Mutations in a minibinder against a glyoxalase/bleomycin resistance-like domain

The target was a glyoxalase/bleomycin resistance-like N-terminal domain-containing protein from the Bacteroidota/Chlorobiota group.

Target sequence: MTQELWLNLPVKDLKKTKAFFTSLGFETMRDAPEMVGFKIGNVPVMMVSHTQFEKYALHKVTDTSNSSEVLISVAAPDRKYVDSMAFTVEKAGGKVFSLPSEIQGWLYSCAFTDLDGHRWNLLYMDPGKMPEPL

Starting binder sequence: DKSFEAIKKDGISYFKKRVGQQFKEKDFTEEDIKIGSFLALLRARHFAKEHGLPDKWKEYAKKLKKVLKKYEKEAKKLLKEKKKKQ

In silico complex, binder last:
């Protein structure tokens, strides 16, 4: 039996969040008064208003300005996609905090924050250069 | 200015590496050149911020942008010639 995984992320402004992730090329899968959902790979990611998130979690929304508890990694199909995403994030009002670069010769990645300070990692793993399993 | 020369050298190297890697792709376009130039400037901004040069960054960004425009023009010329051979 395979269980499905979904994420809920608190956001300040659903309309701005919708525009941001749409401009990154993600397709909305749900649009409701207190949340907007995006399918990222096979994982539904629900962006939820602070009020509704606190009702779900029975806990206050964290302050992302000085700390993080999650880093969300997303696979990229090639190096060009990583570069384009970094460009688009900056134009859309996010912040690239790690620019597209090679890591260990087989990993090409960038990292960015969205409008709410959630941290994202975008990775291309070059299959022709990946180290062999031990 | 040694700080600017280091930032310029790094930014040009980054631009050339990114653009050069993608130039051989059939779907390479002028947009890819623009993206490479933007990322080189963003990289230089990060370098300047790391070294505590926020006031000088605006000056350095203007200078680097002018330098990168020369490299952009050359890359666009090569792309145009490549497409004529196809």

All structures and binding effects were computed with a model, and none was measured.

(1) R18M, Q21Y, D32K and F38L were made in the starting binder. R18 and D32 had formed salt bridges with target D83 and K80, respectively, F38 had packed against target F87, E90 and K91, and Q21 had grazed target R79 and E102. Predicted binding was much lower, and no reliable complex emerged. Placing a lysine opposite target K80 may have turned attraction into repulsion.

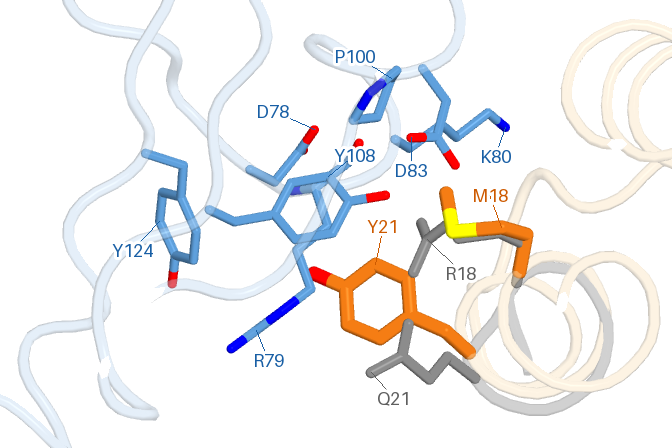
R18M and Q21Y overlaid on the earlier pose near target R79, D83 and Y108, with old side chains gray, new ones orange and target residues blue. The close-ups each come from a single predicted structure, whose polar contacts are dashed; only those that persist from model to model count as bonds in the text.

(2) Q21D, L42N and R43Y altered the marginal Q21 and two residues of the binder's second helix. Both had contacted target L99, and L42 also E90 and V96. The starting design remained by far the better predicted binder. The variant could not be placed with confidence, perhaps because asparagine suited that largely nonpolar patch poorly.

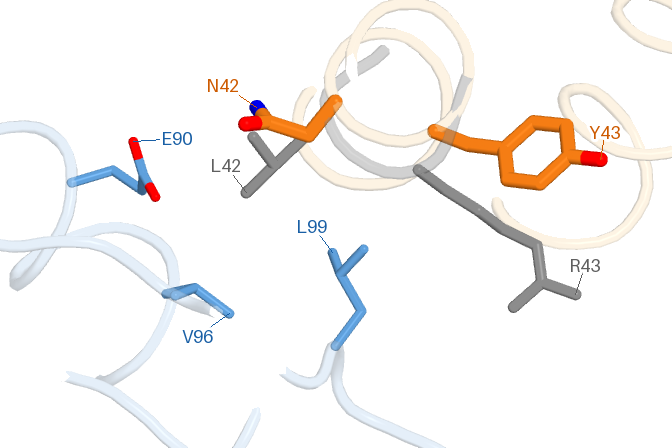
L42N and R43Y overlaid on the earlier pose near target E90, V96 and L99.

(3) R18E and L42F replaced the arginine paired with target D83 and the leucine against target V96 and L99. Binding was expected to decrease sharply, and the binding mode was uncertain. Glutamate could have repelled target D83, or the phenyl ring could have been too bulky.

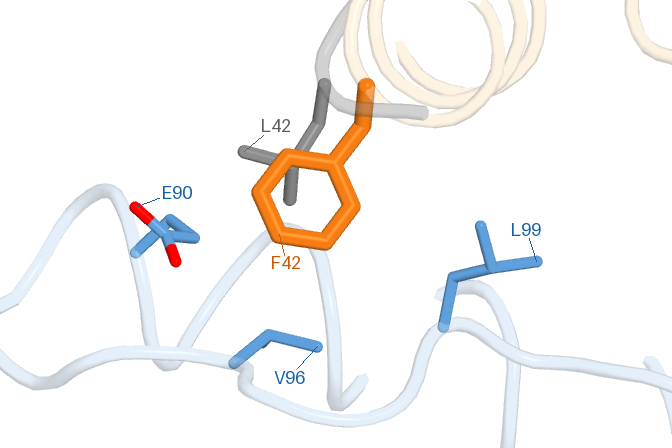
L42F beside target E90, V96 and L99.

(4) G11A, Q21M, E31K and K49E changed peripheral positions. G11 had no stable contact, Q21 and E31 had only brushed the target, and K49 had sat near the like-charged target K95. The set produced tighter predicted binding and became the current lead. M21 packed against target R79 and Y108, while the other three made no lasting contact. Added packing and relief of charge repulsion plausibly outweighed the loss of two contacts with target V96 and L99.

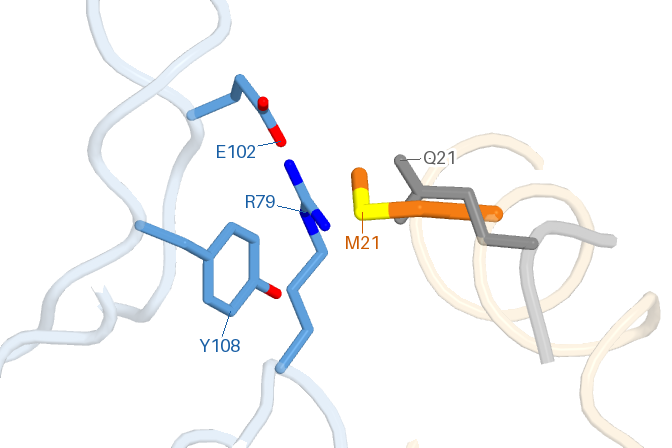
Q21M beside target R79, E102 and Y108.

(5) R18Y, L39H and L42I were made in the current lead, where R18 had hydrogen-bonded to target Y108, L39 had packed against target D83, A86 and P100, and L42 against target E90 and L99. Computed binding was far lower. Y18 and H39 both hydrogen-bonded to target D83, and I42 reached target V96. However, binder Y14 lost its bond to the target P100 backbone and M21 lost its packing. Burying a polar histidine may also have been costly.

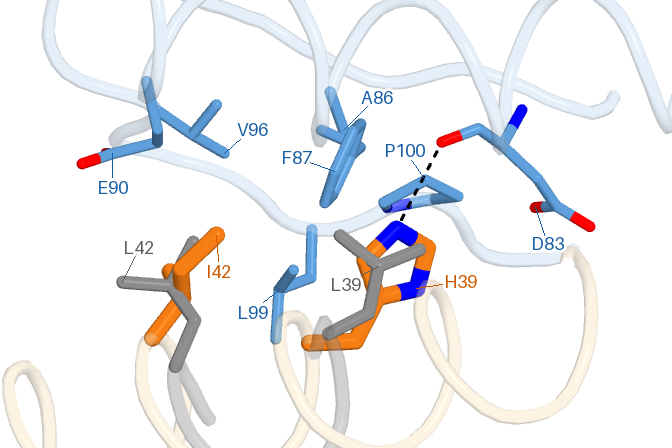
L39H and L42I beside target D83, A86, V96, L99 and P100.

(6) R18Q, M21A, D32R and F38K replaced the binder's contacts with target Y108, R79, K80 and F87, respectively. The current lead was predicted to bind far better. The pose shifted: Q18 still engaged target Y108, but R32 only skimmed target R79 and K80, and K38 retained only target F87. Losing both the salt bridge and the aromatic ring probably loosened the second helix.

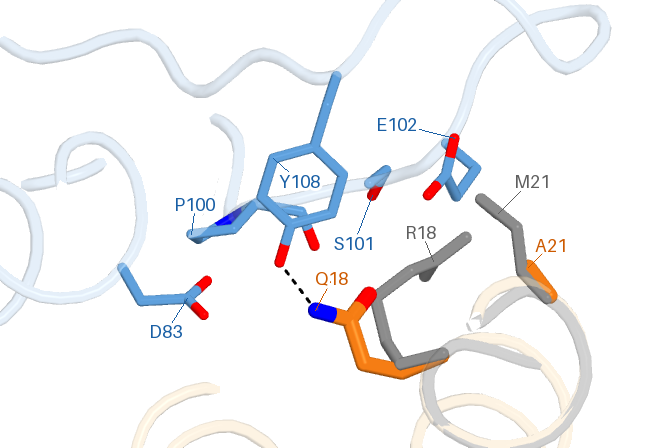
R18Q and M21A near target E102 and Y108, with the old binder overlaid on the new pose.

(7) Y14F, M21V, D27E and F38Y were combined. Y14 and D27 had hydrogen-bonded to target P100 and K80, respectively, M21 had lain against target R79 and Y108, and F38 against target F87, E90 and K91. Binding was expected to fall steeply, and no dependable pose was found. Although chemically conservative, the set removed the Y14 hydroxyl, the likely donor to the target backbone.

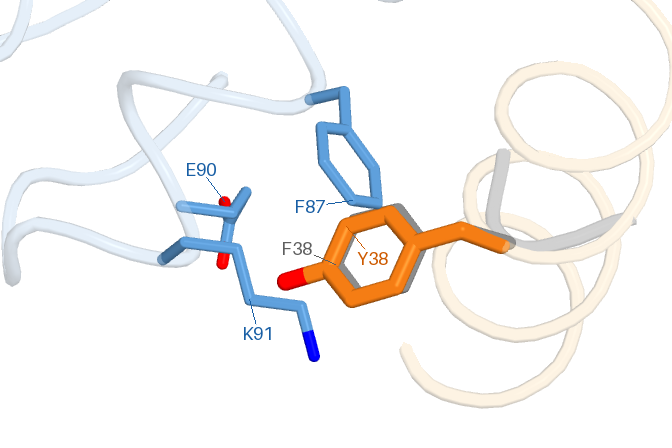
F38Y overlaid on the earlier pose near target F87, E90 and K91.

(8) Y14L, R18Q, Q22N and L42R changed residues that had engaged target P100, Y108, K80 and D83, and E90 and L99, respectively. They produced much weaker predicted binding. R42 formed a salt bridge with target E90, and Q18 and N22 bonded to target D83. L14 lost contact, however, as did binder H46 with the target V96 backbone. Exposed polar pairings apparently did not make up for the lost backbone bonds.

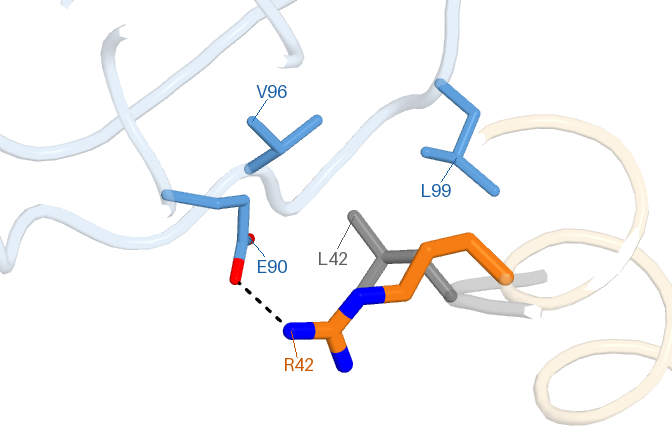
L42R beside target E90, V96 and L99.

(9) D32N and F38R replaced the salt-bridge partner of target K80 and the ring against target F87, E90 and K91. Modelled binding was much lower. N32 made no stable contact and R38 kept only target F87. New salt bridges elsewhere did not compensate, suggesting that the charge at 32, the ring at 38 or both mattered.

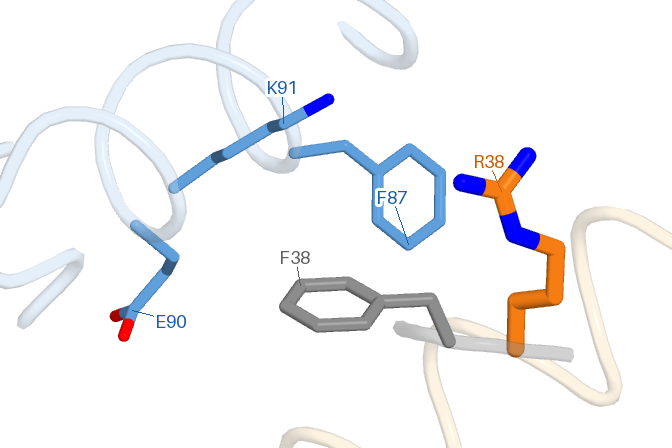
F38R beside target F87, E90 and K91.

(10) Q22E, L39N and R43V were introduced. Q22 had hydrogen-bonded to target D83, L39 had packed against target D83, A86 and P100, and R43 against target L99. The current lead stayed far ahead in predicted binding, and the variant had no reliable placement. An acid near target D83 and a polar amide in the interface core were both plausible causes.

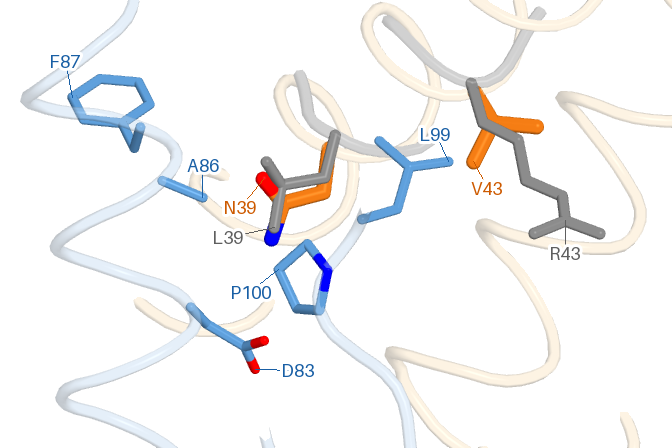
L39N and R43V beside target D83, A86, L99 and P100.

(11) D32E and L42Y lengthened the acid paired with target K80 and enlarged the residue against target E90 and L99. Binding was expected to decrease greatly, with no well-defined complex. As with L42F, a ring may not have fitted, although the longer acid could also have contributed.

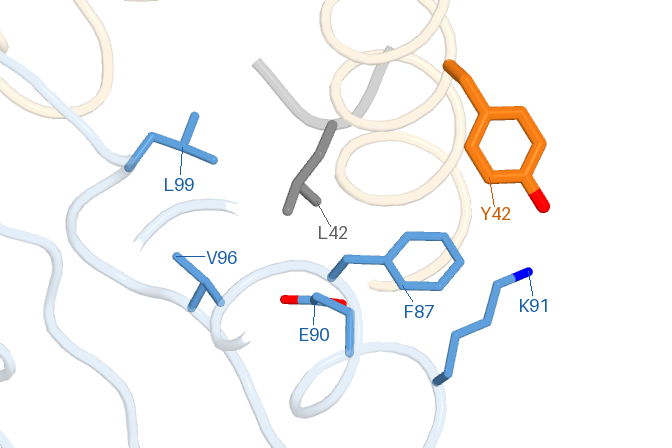
L42Y overlaid on the earlier pose near target E90, V96 and L99.

(12) Y14I, R18H, F38L and R43M replaced contacts with target P100, Y108, F87 and L99, respectively. The result was much weaker predicted binding and an unresolved pose. Loss of the Y14 hydroxyl and the F38 ring offered a possible explanation.

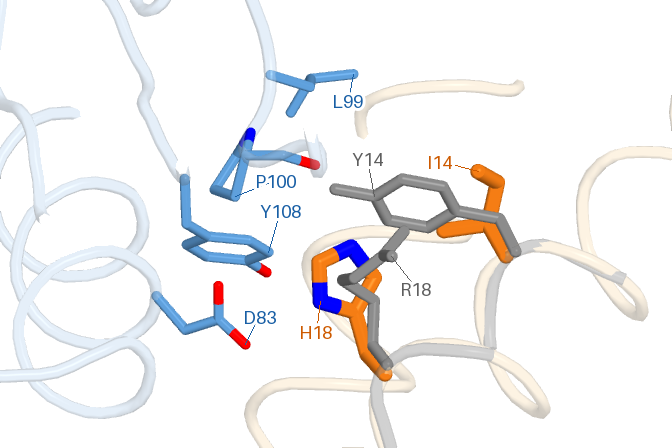
R18H and Y14I overlaid on the earlier pose near target D83, P100 and Y108.

(13) M21E, I35N, L39H and R43A were combined. I35 had packed against target D83, S84 and F87, L39 against A86 and P100, M21 against R79 and Y108, and R43 against L99. Predicted binding was far lower, and no convincing complex formed. Making I35 and L39 polar together probably disrupted the helix's nonpolar face.

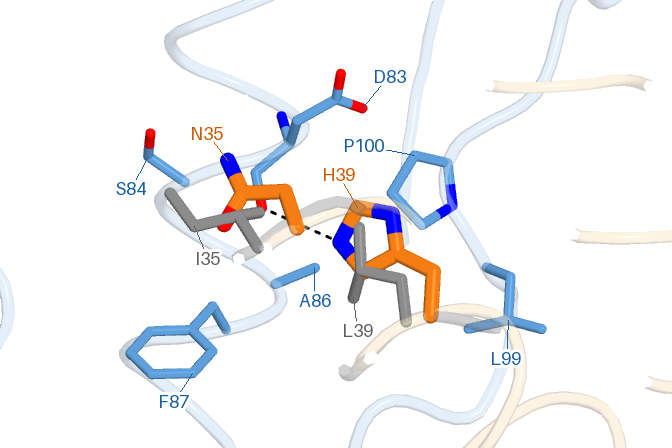
L39H and I35N beside target D83, S84, A86, F87 and P100.

(14) Q22N shortened a binder loop residue that had touched target K80 and bonded to D83, while K31E restored the original glutamate at a position without stable contacts. The design was predicted to outperform the current lead and replaced it. N22 only grazed its former partners, E31 stayed free, and binder L39 regained target L99. That packing may have helped, but the mutated residues' own contacts did not explain the gain.

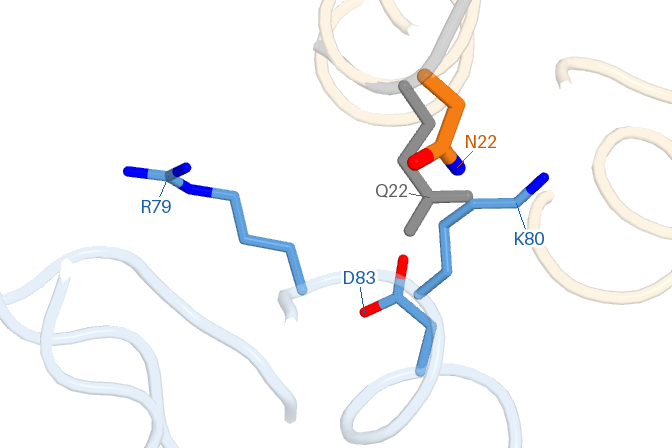
Q22N beside target R79, K80 and D83.

(15) R18S, D27Y and L42S replaced a hydrogen bond to target Y108, a salt bridge with target K80, and packing against target E90 and L99. Binding was expected to decrease relative to the current lead. S18 bonded to target D83, Y27 kept only the backbone bond to K80, and S42 kept only L99, which binder L39 no longer touched. Thinner packing there was a likely contributor.

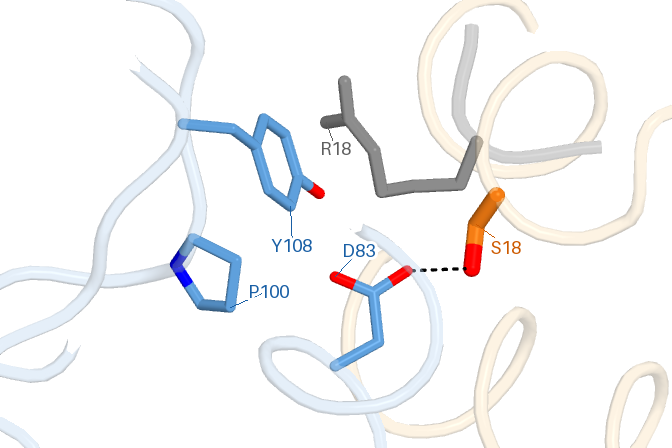
R18S beside target D83, P100 and Y108.

(16) R18Y, K34D and L39W were introduced. R18 had bonded to target Y108, K34 had brushed target F87, and L39 had sat among target D83, A86, L99 and P100. They produced much weaker computed binding, without a trustworthy pose. Tryptophan was probably too large for the leucine's site.

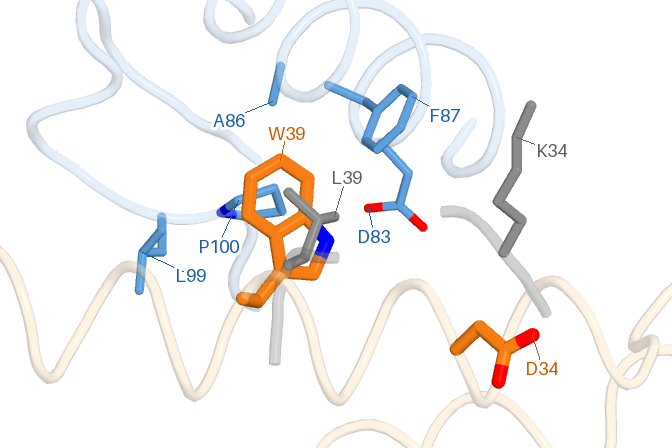
L39W and K34D beside target A86, F87, L99 and P100.

(17) Y14W and D27T replaced the residues bonded to the target P100 backbone and to target K80. Predicted binding was lower. W14 only skimmed P100 and T27 lost contact, while binder R18 moved from target Y108 to D83. The loss of the two hydrogen bonds probably contributed.

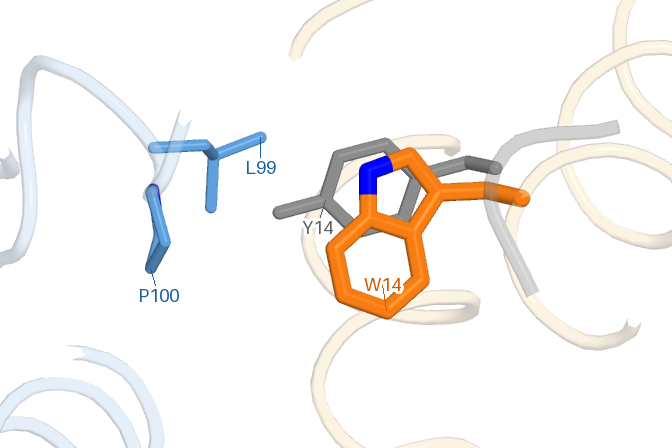
Y14W beside target L99 and P100.

(18) Y14W, F38Y and L42A altered the bond to target P100 and the packing around target F87, E90, K91 and L99. The current lead was by far the better binder in the model. W14 again made little contact, Y38 lost target K91 and A42 lost target E90. These losses may have added up.

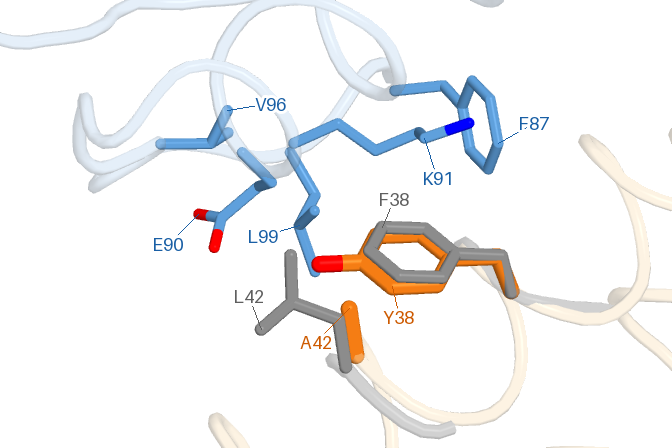
F38Y and L42A beside target F87, E90, K91 and L99.

(19) R18L, K34E and R45K were combined. R18 had bonded to target Y108, K34 had grazed target F87, and R45 had no stable contact. Binding was expected to increase, and the design became the current lead. E34 packed against target F87, L18 made only faint contacts and K45 made none. Binder M21 lost target Y108 and D27 lost its salt bridge, so the contacts explained little. A less positive binder may have better suited the nearby target lysines.

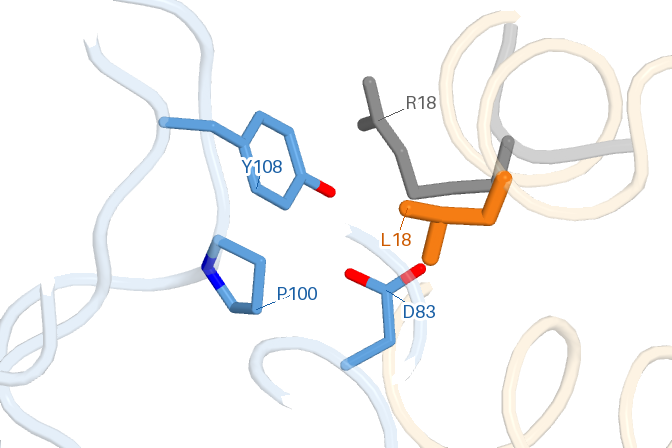
R18L beside target D83, P100 and Y108.

Design 19 was the best overall, with a confidently modelled interface and far stronger predicted binding than the start. It carried G11A, R18L, Q21M, Q22N, K34E, R45K and K49E.

Final binder sequence: DKSFEAIKKDAISYFKKLVGMNFKEKDFTEEDIEIGSFLALLRAKHFAEEHGLPDKWKEYAKKLKKVLKKYEKEAKKLLKEKKKKQ

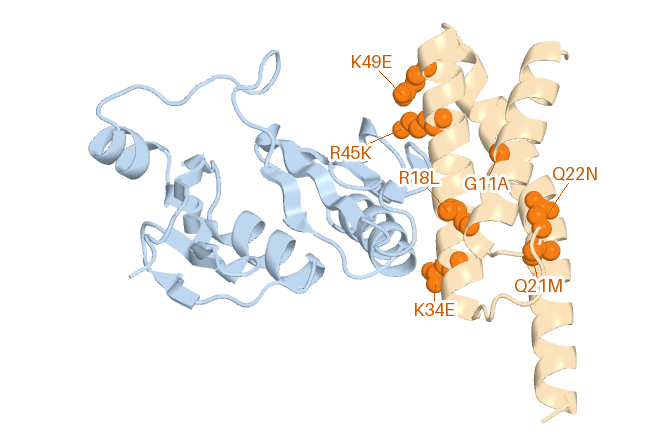
The final complex, with the target pale blue, the binder pale orange and side chains differing from the start as orange spheres.

Because mutations always came in groups, the preferences at single positions were inferred. The predictions favored a nonpolar face on the binder's second helix: I35 and a phenylalanine at 38 against target F87, leucines at 39 and 42 around target A86, E90, L99 and P100, and R43 and H46 against target L99. Flanking this core, they favored a tyrosine at 14 bonded to the target P100 backbone, and an aspartate at 32 and the backbone of residue 27 engaging target K80. Gains came with changes at the rim, including methionine at 21, asparagine at 22 and glutamates at 34 and 49, while the arginine at 18 proved dispensable. The predictions disfavored designs with polar residues at 35, 38, 39 or 42, larger rings at 39 or 42, any tested replacement of Y14, or a positive charge at 32.